User: How does this starting nanobody sit on its target, a tRNA-intron lyase from Nitrososphaerota?

Target: MVRDTSNSSSISLWLEWRVVEDMAEPYSKMIEAEFSNGIVKTVSNDLSREYLRKGFGVEEGEFIVYSPIEALYLVEMKKMIVRDHENKELRFNDLLTIFSKINQNIWKEYIVYRDLRKRNYVVKDGFSSELRFRIFDRGEFSEKPAKYLLAIVYEGRNAPIRKIVEWLEICKNMKKELVLAVVDRRNEVVYYTVKMVDLKP

Starting design: QVQLQESGGGLVQPGGSLRLSCAASGSITYFDYMGWYRQVPGKERELVATITSKGKSTFADSARGRFTISRGNAKNTVYLQMNNLKPEDTAVYYCWSHDESIFDRDTWGQGTQVTVSS

A model of the two together, with the target as the first chain:
Amino acid sequence: MVRDTSNSSSISLWLEWRVVEDMAEPYSKMIEAEFSNGIVKTVSNDLSREYLRKGFGVEEGEFIVYSPIEALYLVEMKKMIVRDHENKELRFNDLLTIFSKINQNIWKEYIVYRDLRKRNYVVKDGFSSELRFRIFDRGEFSEKPAKYLLAIVYEGRNAPIRKIVEWLEICKNMKKELVLAVVDRRNEVVYYTVKMVDLKP
Amino acid sequence: QVQLQESGGGLVQPGGSLRLSCAASGSITYFDYMGWYRQVPGKERELVATITSKGKSTFADSARGRFTISRGNAKNTVYLQMNNLKPEDTAVYYCWSHDESIFDRDTWGQGTQVTVSS
Repeated sequence: MVRDTSNSSSISLWLEWRVVEDMAEPYSKMIEAEFSNGIVKTVSNDLSREYLRKGFGVEEGEFIVYSPIEALYLVEMKKMIVRDHENKELRFNDLLTIFSKINQNIWKEYIVYRDLRKRNYVVKDGFSSELRFRIFDRGEFSEKPAKYLLAIVYEGRNAPIRKIVEWLEICKNMKKELVLAVVDRRNEVVYYTVKMVDLKP
Repeated sequence: QVQLQESGGGLVQPGGSLRLSCAASGSITYFDYMGWYRQVPGKERELVATITSKGKSTFADSARGRFTISRGNAKNTVYLQMNNLKPEDTAVYYCWSHDESIFDRDTWGQGTQVTVSS
């Protein structure tokens, strides 16, 4: 290497260092995530671990992996920037379009997720597409297991009693309470707890 | 760190049978719930069957009556017996476990391919 003894070498290092600082400052409050092969992930660092403690993502080795719904929420709340393999930013609508190709119900699921998060519940993926979410009671994330399993029911569609009974059996086996989120045609959400009553003679 | 290792996948003719096995290893060998999911490329992962530590099982409608799930005596192994297999059962099958401790943590295997040729 020809040793650069000029001020250009010092100026180059200074500019390079300053560019890194400028990039870090705009992103110091935002998680920088990559979208690749259907997966949103970021490097485990102080910021992403702060959000991990708030129930966003799952730690996998040196990375934290986010569900589609978690990514949508963090992007909408301006807590995350997602870029593809070509370093192109994927905004909320881009991600919604991508994820809807795999899950046509993702928008309605997101409405429920966002509503619960704004009510300060920690929400994680549930155990099936029907038992869509696990919900931790307020203040209980990292203290107690999730208390509820949530199924989404759309206004104007029938939920056979047989399915509700099946969901109740799963909830019982997993020591969780069943919640139905009823989404109306205006995307308003109403929550009901469901319990099996054993009426004795 | 808990790891799940699946085995038993492969190619089978319609009407045939396969038995999938999943062994848990690492620092925790006991789980409140274990089970199997499957995923067809381009679709969401779907639940197939679950089993509790006490042996109570549940099944998705697509698996009911054809599949059975059981735990091994050592309690860190779960089996999925798949009978009367159909082309629509073709998928990557993932072992899953759930620890209902304070972390409420899920663990996933790497998956094993099941292909039912028609």

Expert: Every structure and binding verdict here comes from computation, not experiment. Numbering is sequential along each chain, not by an antibody scheme.

The binder's CDR3 meets a basic patch: D104 forms salt bridges with target R134 and K176, E100 with K176, and D106 with R134. Binder Y37, W96 and H98 gather around target F127 in a loop. Along a target helix, binder Y33 touches N173 and M174, T52 touches N173, and T58 rests on I170, while framework D61 and R64 pair with K163 and E166. Each design is compared with the parent, the best design so far.

User: What does D104F do in CDR3?

Expert: Predicted binding is sharply reduced, and no reliable pose emerges. Besides its salt bridges, D104 lies against target F136, P145 and A146 and hydrogen-bonds to the A146 backbone. Phenylalanine probably fails because it brings bulk without those polar side-chain links.

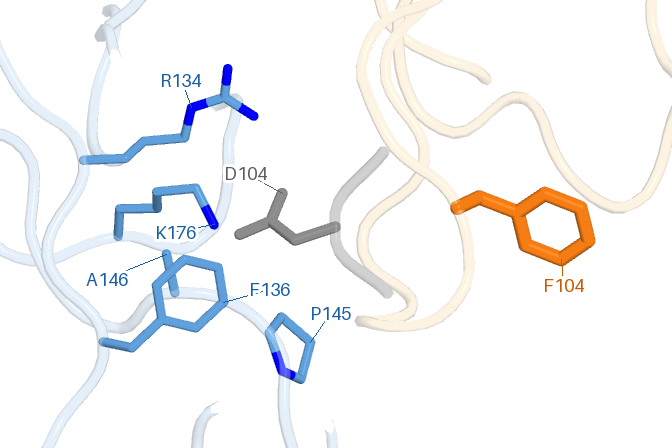
D104F overlaid on the parent's pose near target R134, F136 and K176, with the old side chain gray, the new one orange and target residues blue. Throughout, dashed lines are the polar contacts of just the one model drawn; the description keeps to bonds found in a majority of the models.

User: And I102Y, in the same loop?

Expert: Predicted binding is essentially unchanged. Isoleucine rests against target E143, whereas tyrosine only grazes S142 and E143, suggesting that this position contributes little. The parent stays.

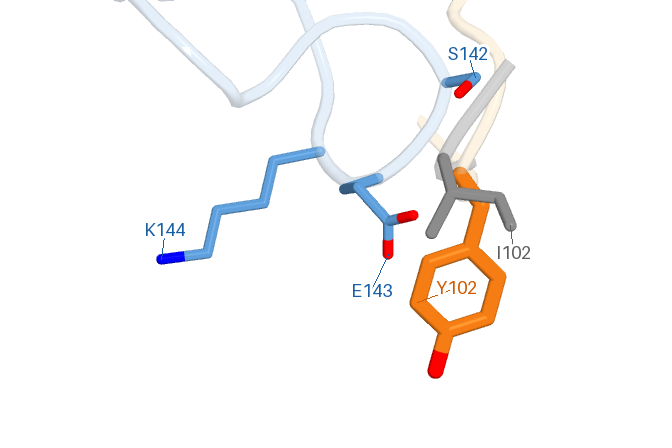
I102Y beside target S142, E143 and K144.

User: What about T52Q in CDR2 with E100W in CDR3?

Expert: This design is expected to be a much weaker binder, with no dependable pose. In the parent, T52 touches target N173, and E100 lies against P145 and K175 while pairing with K176. Losing that charge pair is a plausible cause, but neither swap is isolated.

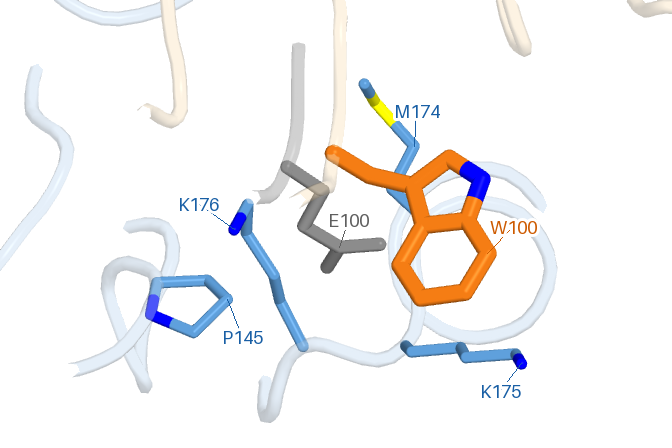
E100W near target P145, K175 and K176.

User: How does Y33Q fare in CDR1?

Expert: It leaves predicted binding about level, so the parent stays. Glutamine keeps tyrosine's hydrogen bond to the target N173 backbone and its contact with M174, though not the bond to the M174 backbone. In this pose, a long polar side chain seems an adequate substitute.

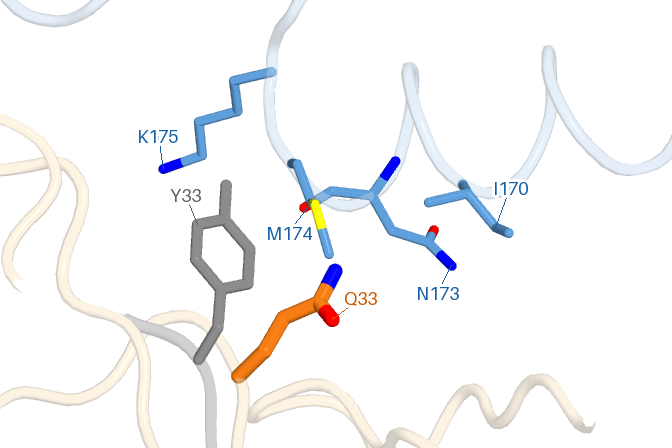
Y33Q beside target N173 and M174.

User: Suppose T52L is combined with D104N?

Expert: Predicted binding is reduced. Leucine touches target N173 as threonine does. Asparagine hydrogen-bonds to R134 and still meets F136, but gives up aspartate's salt bridges and its hold on P145 and A146. Binder Y33 also loses N173. The thinner CDR3 network may matter, though either swap could be responsible.

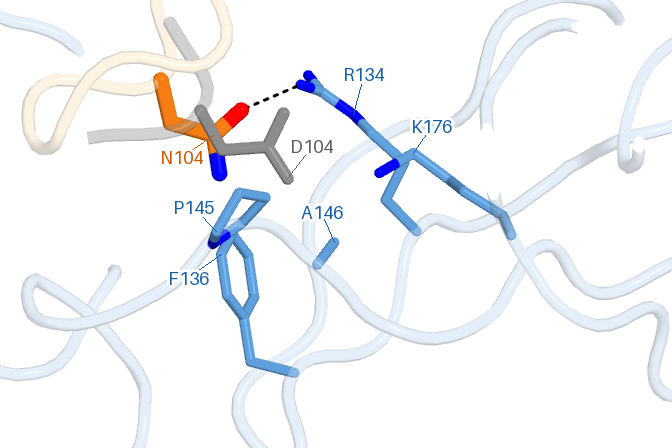
D104N among target R134, F136, A146 and K176.

User: What happens with D106E in CDR3?

Expert: The design is expected to be a weaker binder. Both acids form a salt bridge with target R134, so that contact doesn't explain it. Elsewhere, binder E100 loses touch with target K175, and binder R64 approaches the like-charged R162. The longer side chain may nudge the fit.

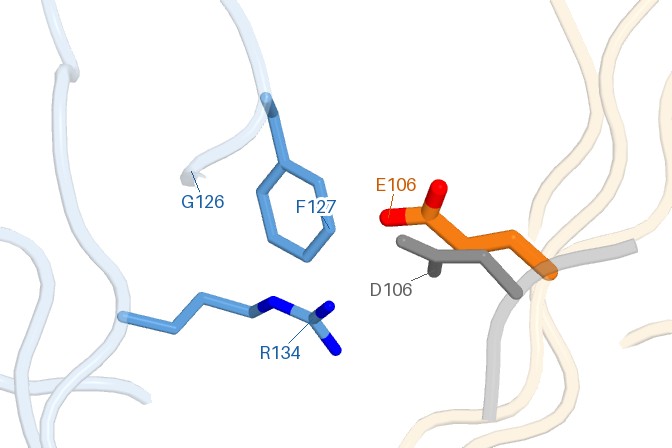
D106E near target F127 and R134.

User: And S101I with F103G, both in CDR3?

Expert: Predicted binding is improved, and both swaps enter the parent. Isoleucine packs against target P145, which serine only brushes. F103 has no lasting target contact, and glycine merely skims target V58.

The pose shifts too. Binder Y33 trades target N173 for F127, binder S57 hydrogen-bonds to N173 through its backbone, and E100 gains a salt bridge with R134. Nonpolar packing on proline and a more flexible loop could both help, but their effects can't be separated.

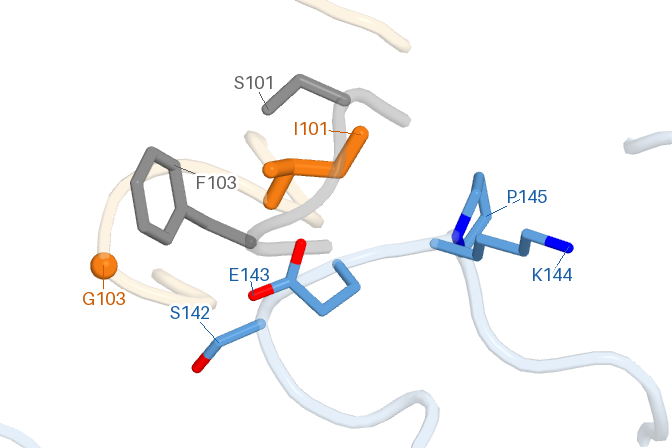
S101I and F103G by target E143, K144 and P145.

User: What comes of T58I in CDR2 with D104Y?

Expert: Together they reduce predicted binding. In the new parent, T58 lies against target E169 and I170 and hydrogen-bonds to N173. Isoleucine loses that bond and touches I170, N173 and M174. D104 now sits by target K124 and F141, still paired with R134. Tyrosine spreads onto F136 but replaces the salt bridge with a hydrogen bond. Added bulk at either site may be the trouble.

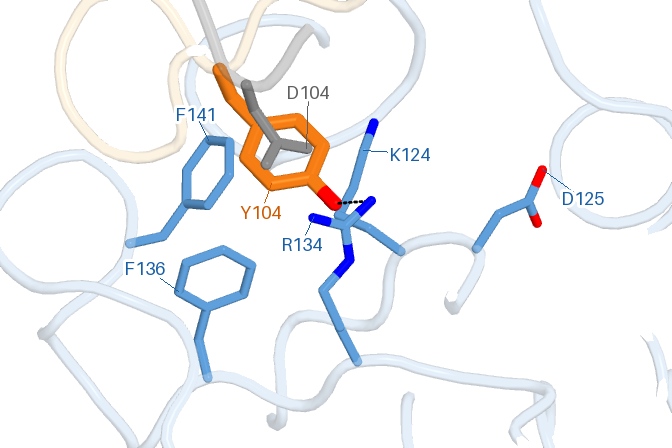
D104Y among target K124, R134, F136 and F141.

User: How about T58A alone?

Expert: It is expected to be a stronger binder and becomes the parent. Alanine fits against target E169, I170 and N173 without threonine's hydrogen bond, and binder D61 is no longer close to the like-charged E166. A small side chain may let CDR2 settle more comfortably against the helix.

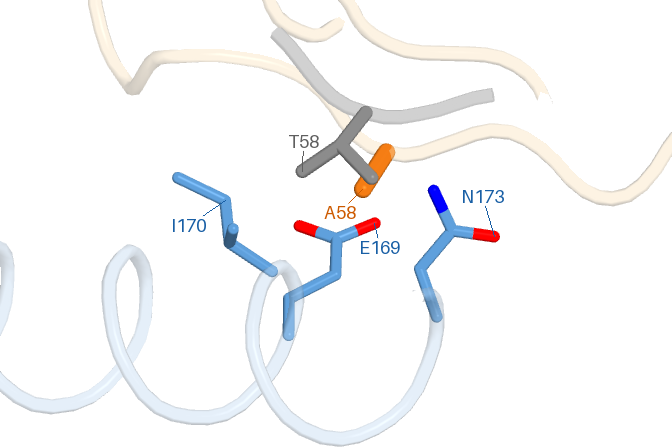
T58A against target E169, I170 and N173.

User: What does S57R in CDR2 do alongside I101L?

Expert: Predicted binding is greatly reduced. Position 57 goes from glancing contact with target E169 and N173 to a backbone hydrogen bond with N173, which needs no arginine side chain. Leucine loses isoleucine's contact with P145, the pose moves, and binder E100 parts from target R134. Isoleucine's particular shape may matter, but the arginine could also drive the shift.

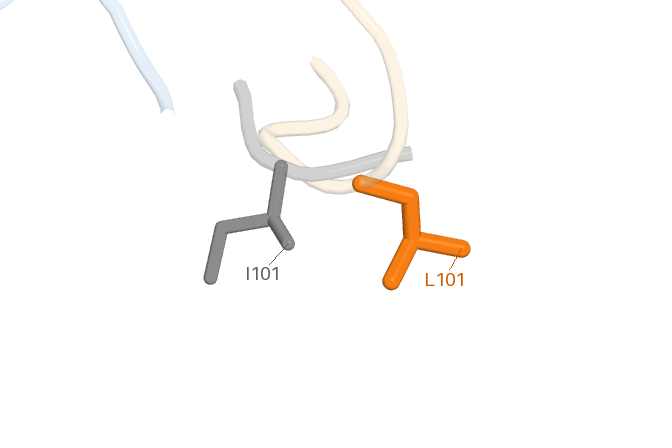
I101L with the parent overlaid on the new pose, and no target residue near enough to draw.

User: And Y33R with D104I?

Expert: A far weaker binder is expected, and the pose becomes uncertain. The parent's Y33 lies against target F127 and M174 and hydrogen-bonds to the M174 backbone, while D104 pairs with R134. These swaps remove an aromatic ring and an acid and add positive charge near a basic patch, any of which could hurt.

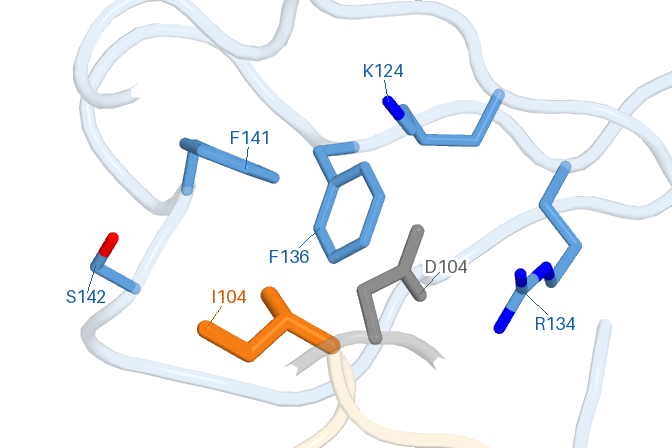
D104I near target K124, R134 and F136.

User: What about E100M by itself?

Expert: Predicted binding is reduced by a wide margin. E100 now occupies the site D104 holds in the starting design, bridging target R134 and K176, lying against F136, P145 and A146, and hydrogen-bonding to the A146 backbone. Methionine keeps only the P145 contact, and the pose changes. The carboxylate appears to anchor CDR3.

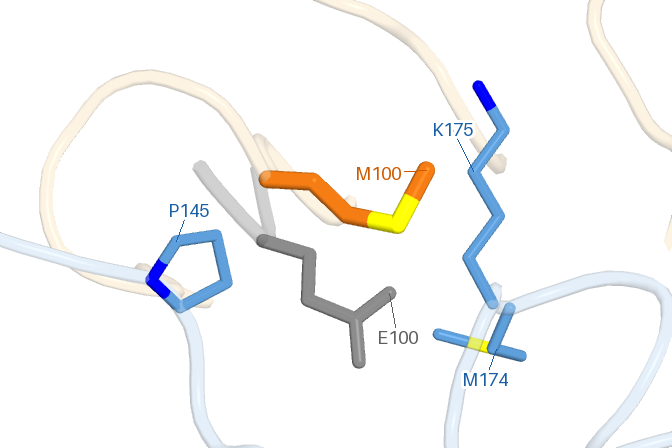
E100M near target P145, M174 and K175, with the parent overlaid on the new pose.

User: How does Y33W compare?

Expert: It is expected to be a weaker binder. Tryptophan still meets target F127 and M174 but lacks tyrosine's hydrogen bond to the M174 backbone. The missing bond or the larger ring may account for the decline.

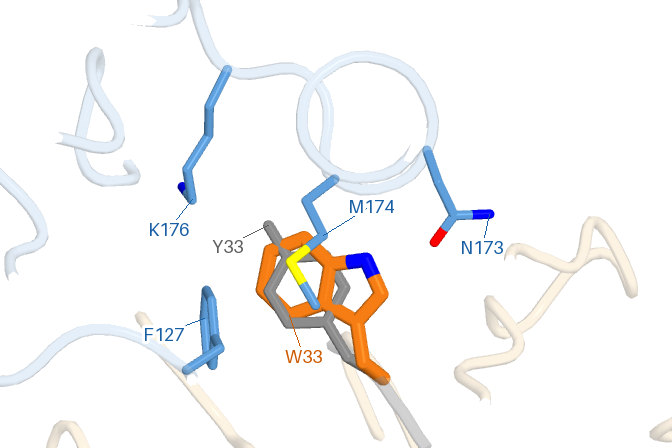
Y33W beside target F127 and M174.

User: And D104N on its own?

Expert: Predicted binding is about the same, and the parent keeps aspartate. Asparagine exchanges the salt bridge with target R134 for a hydrogen bond and lets go of K124, while binder E100 loses some packing. With E100 also paired to R134, a small polar residue seems sufficient at 104.

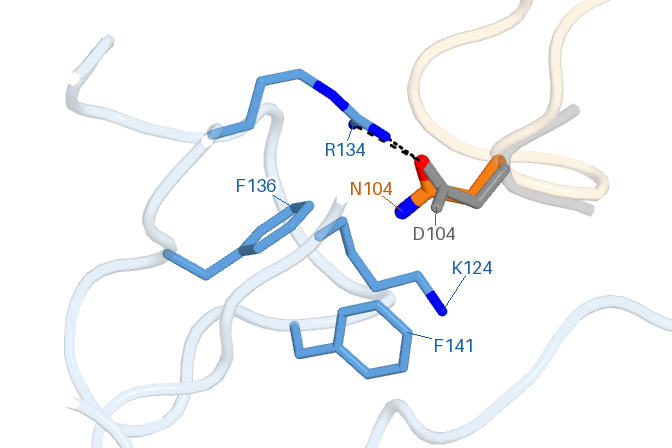
D104N near target K124, R134 and F136.

User: What does F59L do in CDR2?

Expert: This swap improves predicted binding and joins the parent. Phenylalanine only grazes target E166 and E169, leucine only E166, and binder A58 loses contact with target N173. The contacts don't explain the gain.

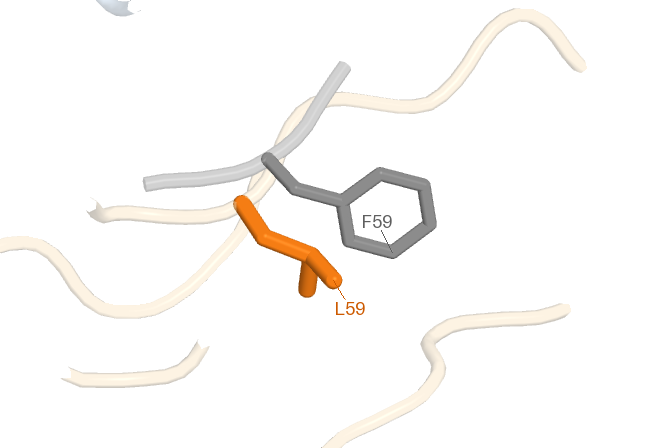
F59L, with no target residue near enough to draw.

User: Suppose Y33W comes with E100V?

Expert: Predicted binding is severely reduced, and no trustworthy pose is found. The parent's Y33 rests on target F127 and M174, and valine cannot reproduce E100's salt bridges with R134 and K176. The result fits the earlier setbacks at each position, without showing how much each swap costs.

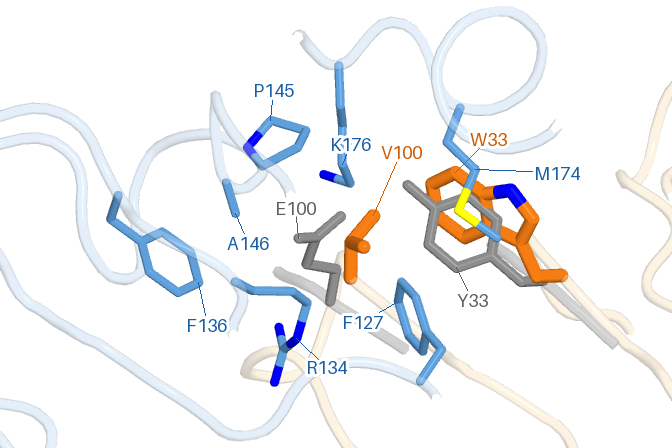
E100V and Y33W overlaid on the parent's pose near target F127, R134, M174 and K176.

User: What about Y33N with S57T?

Expert: The pair is expected to make a much weaker binder. Asparagine keeps target M174 but loses F127, and threonine lacks serine's backbone hydrogen bond to N173. The binder shifts, taking its A58 off target E169 and I170. A shorter reach at 33 or branching at 57 could be the cause.

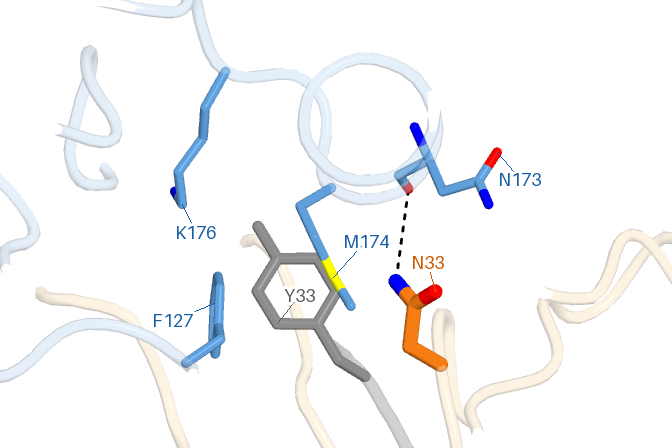
Y33N near target F127, N173 and M174.

User: And L59K?

Expert: Predicted binding is heavily reduced. Like leucine, lysine only brushes target E166, and it forms no salt bridge there. Binder K56 loses target N173 and binder I101 loses K144, but other contacts appear, so the size of the drop is unexplained.

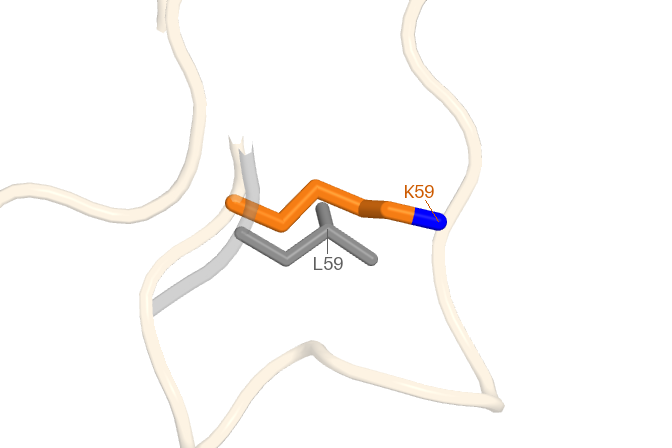
L59K, with no target residue near enough to draw.

User: Which design comes out best, and what does this target want?

Expert: The best carries T58A, F59L, S101I and F103G. It has a confidently modelled interface and is expected to be a far stronger binder than the start.

Final design: QVQLQESGGGLVQPGGSLRLSCAASGSITYFDYMGWYRQVPGKERELVATITSKGKSALADSARGRFTISRGNAKNTVYLQMNNLKPEDTAVYYCWSHDEIIGDRDTWGQGTQVTVSS

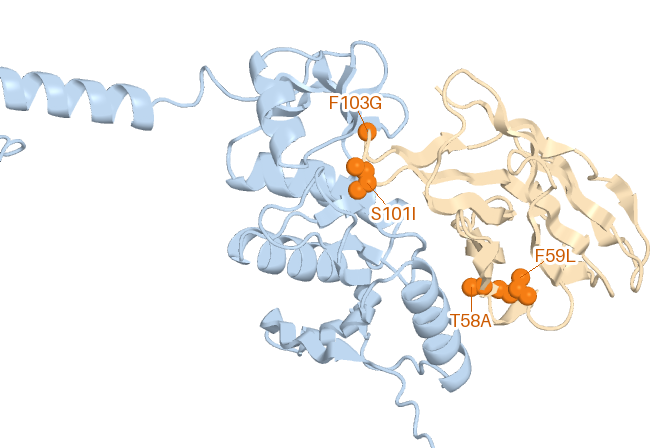
The final complex, with the target pale blue, the binder pale orange and side chains that differ from the start as orange spheres.

The predictions favor an acid at binder position 100, bridging target R134 and K176, with isoleucine at 101 against K144 and P145. That isoleucine arrives with glycine at 103, so they share the credit. Position 104 suits aspartate beside R134, or asparagine in the final pose, and 106 prefers aspartate to glutamate in the starting pose.

Target F127 is surrounded by the binder's aromatic Y33, Y37, W96 and H98, with Y33 also reaching M174. Glutamine at 33 is tolerated in the starting pose. Along the target helix, the predictions favor a small alanine at binder 58 against E169 and I170, serine at 57 by N173, and leucine at 59. Framework D61 and R64 pair with target R162 and E169, though no swap tests them.

The predictions argue against removing the acid at 100, putting hydrophobic or aromatic residues at 104, enlarging Y33 to tryptophan, or placing lysine at 59.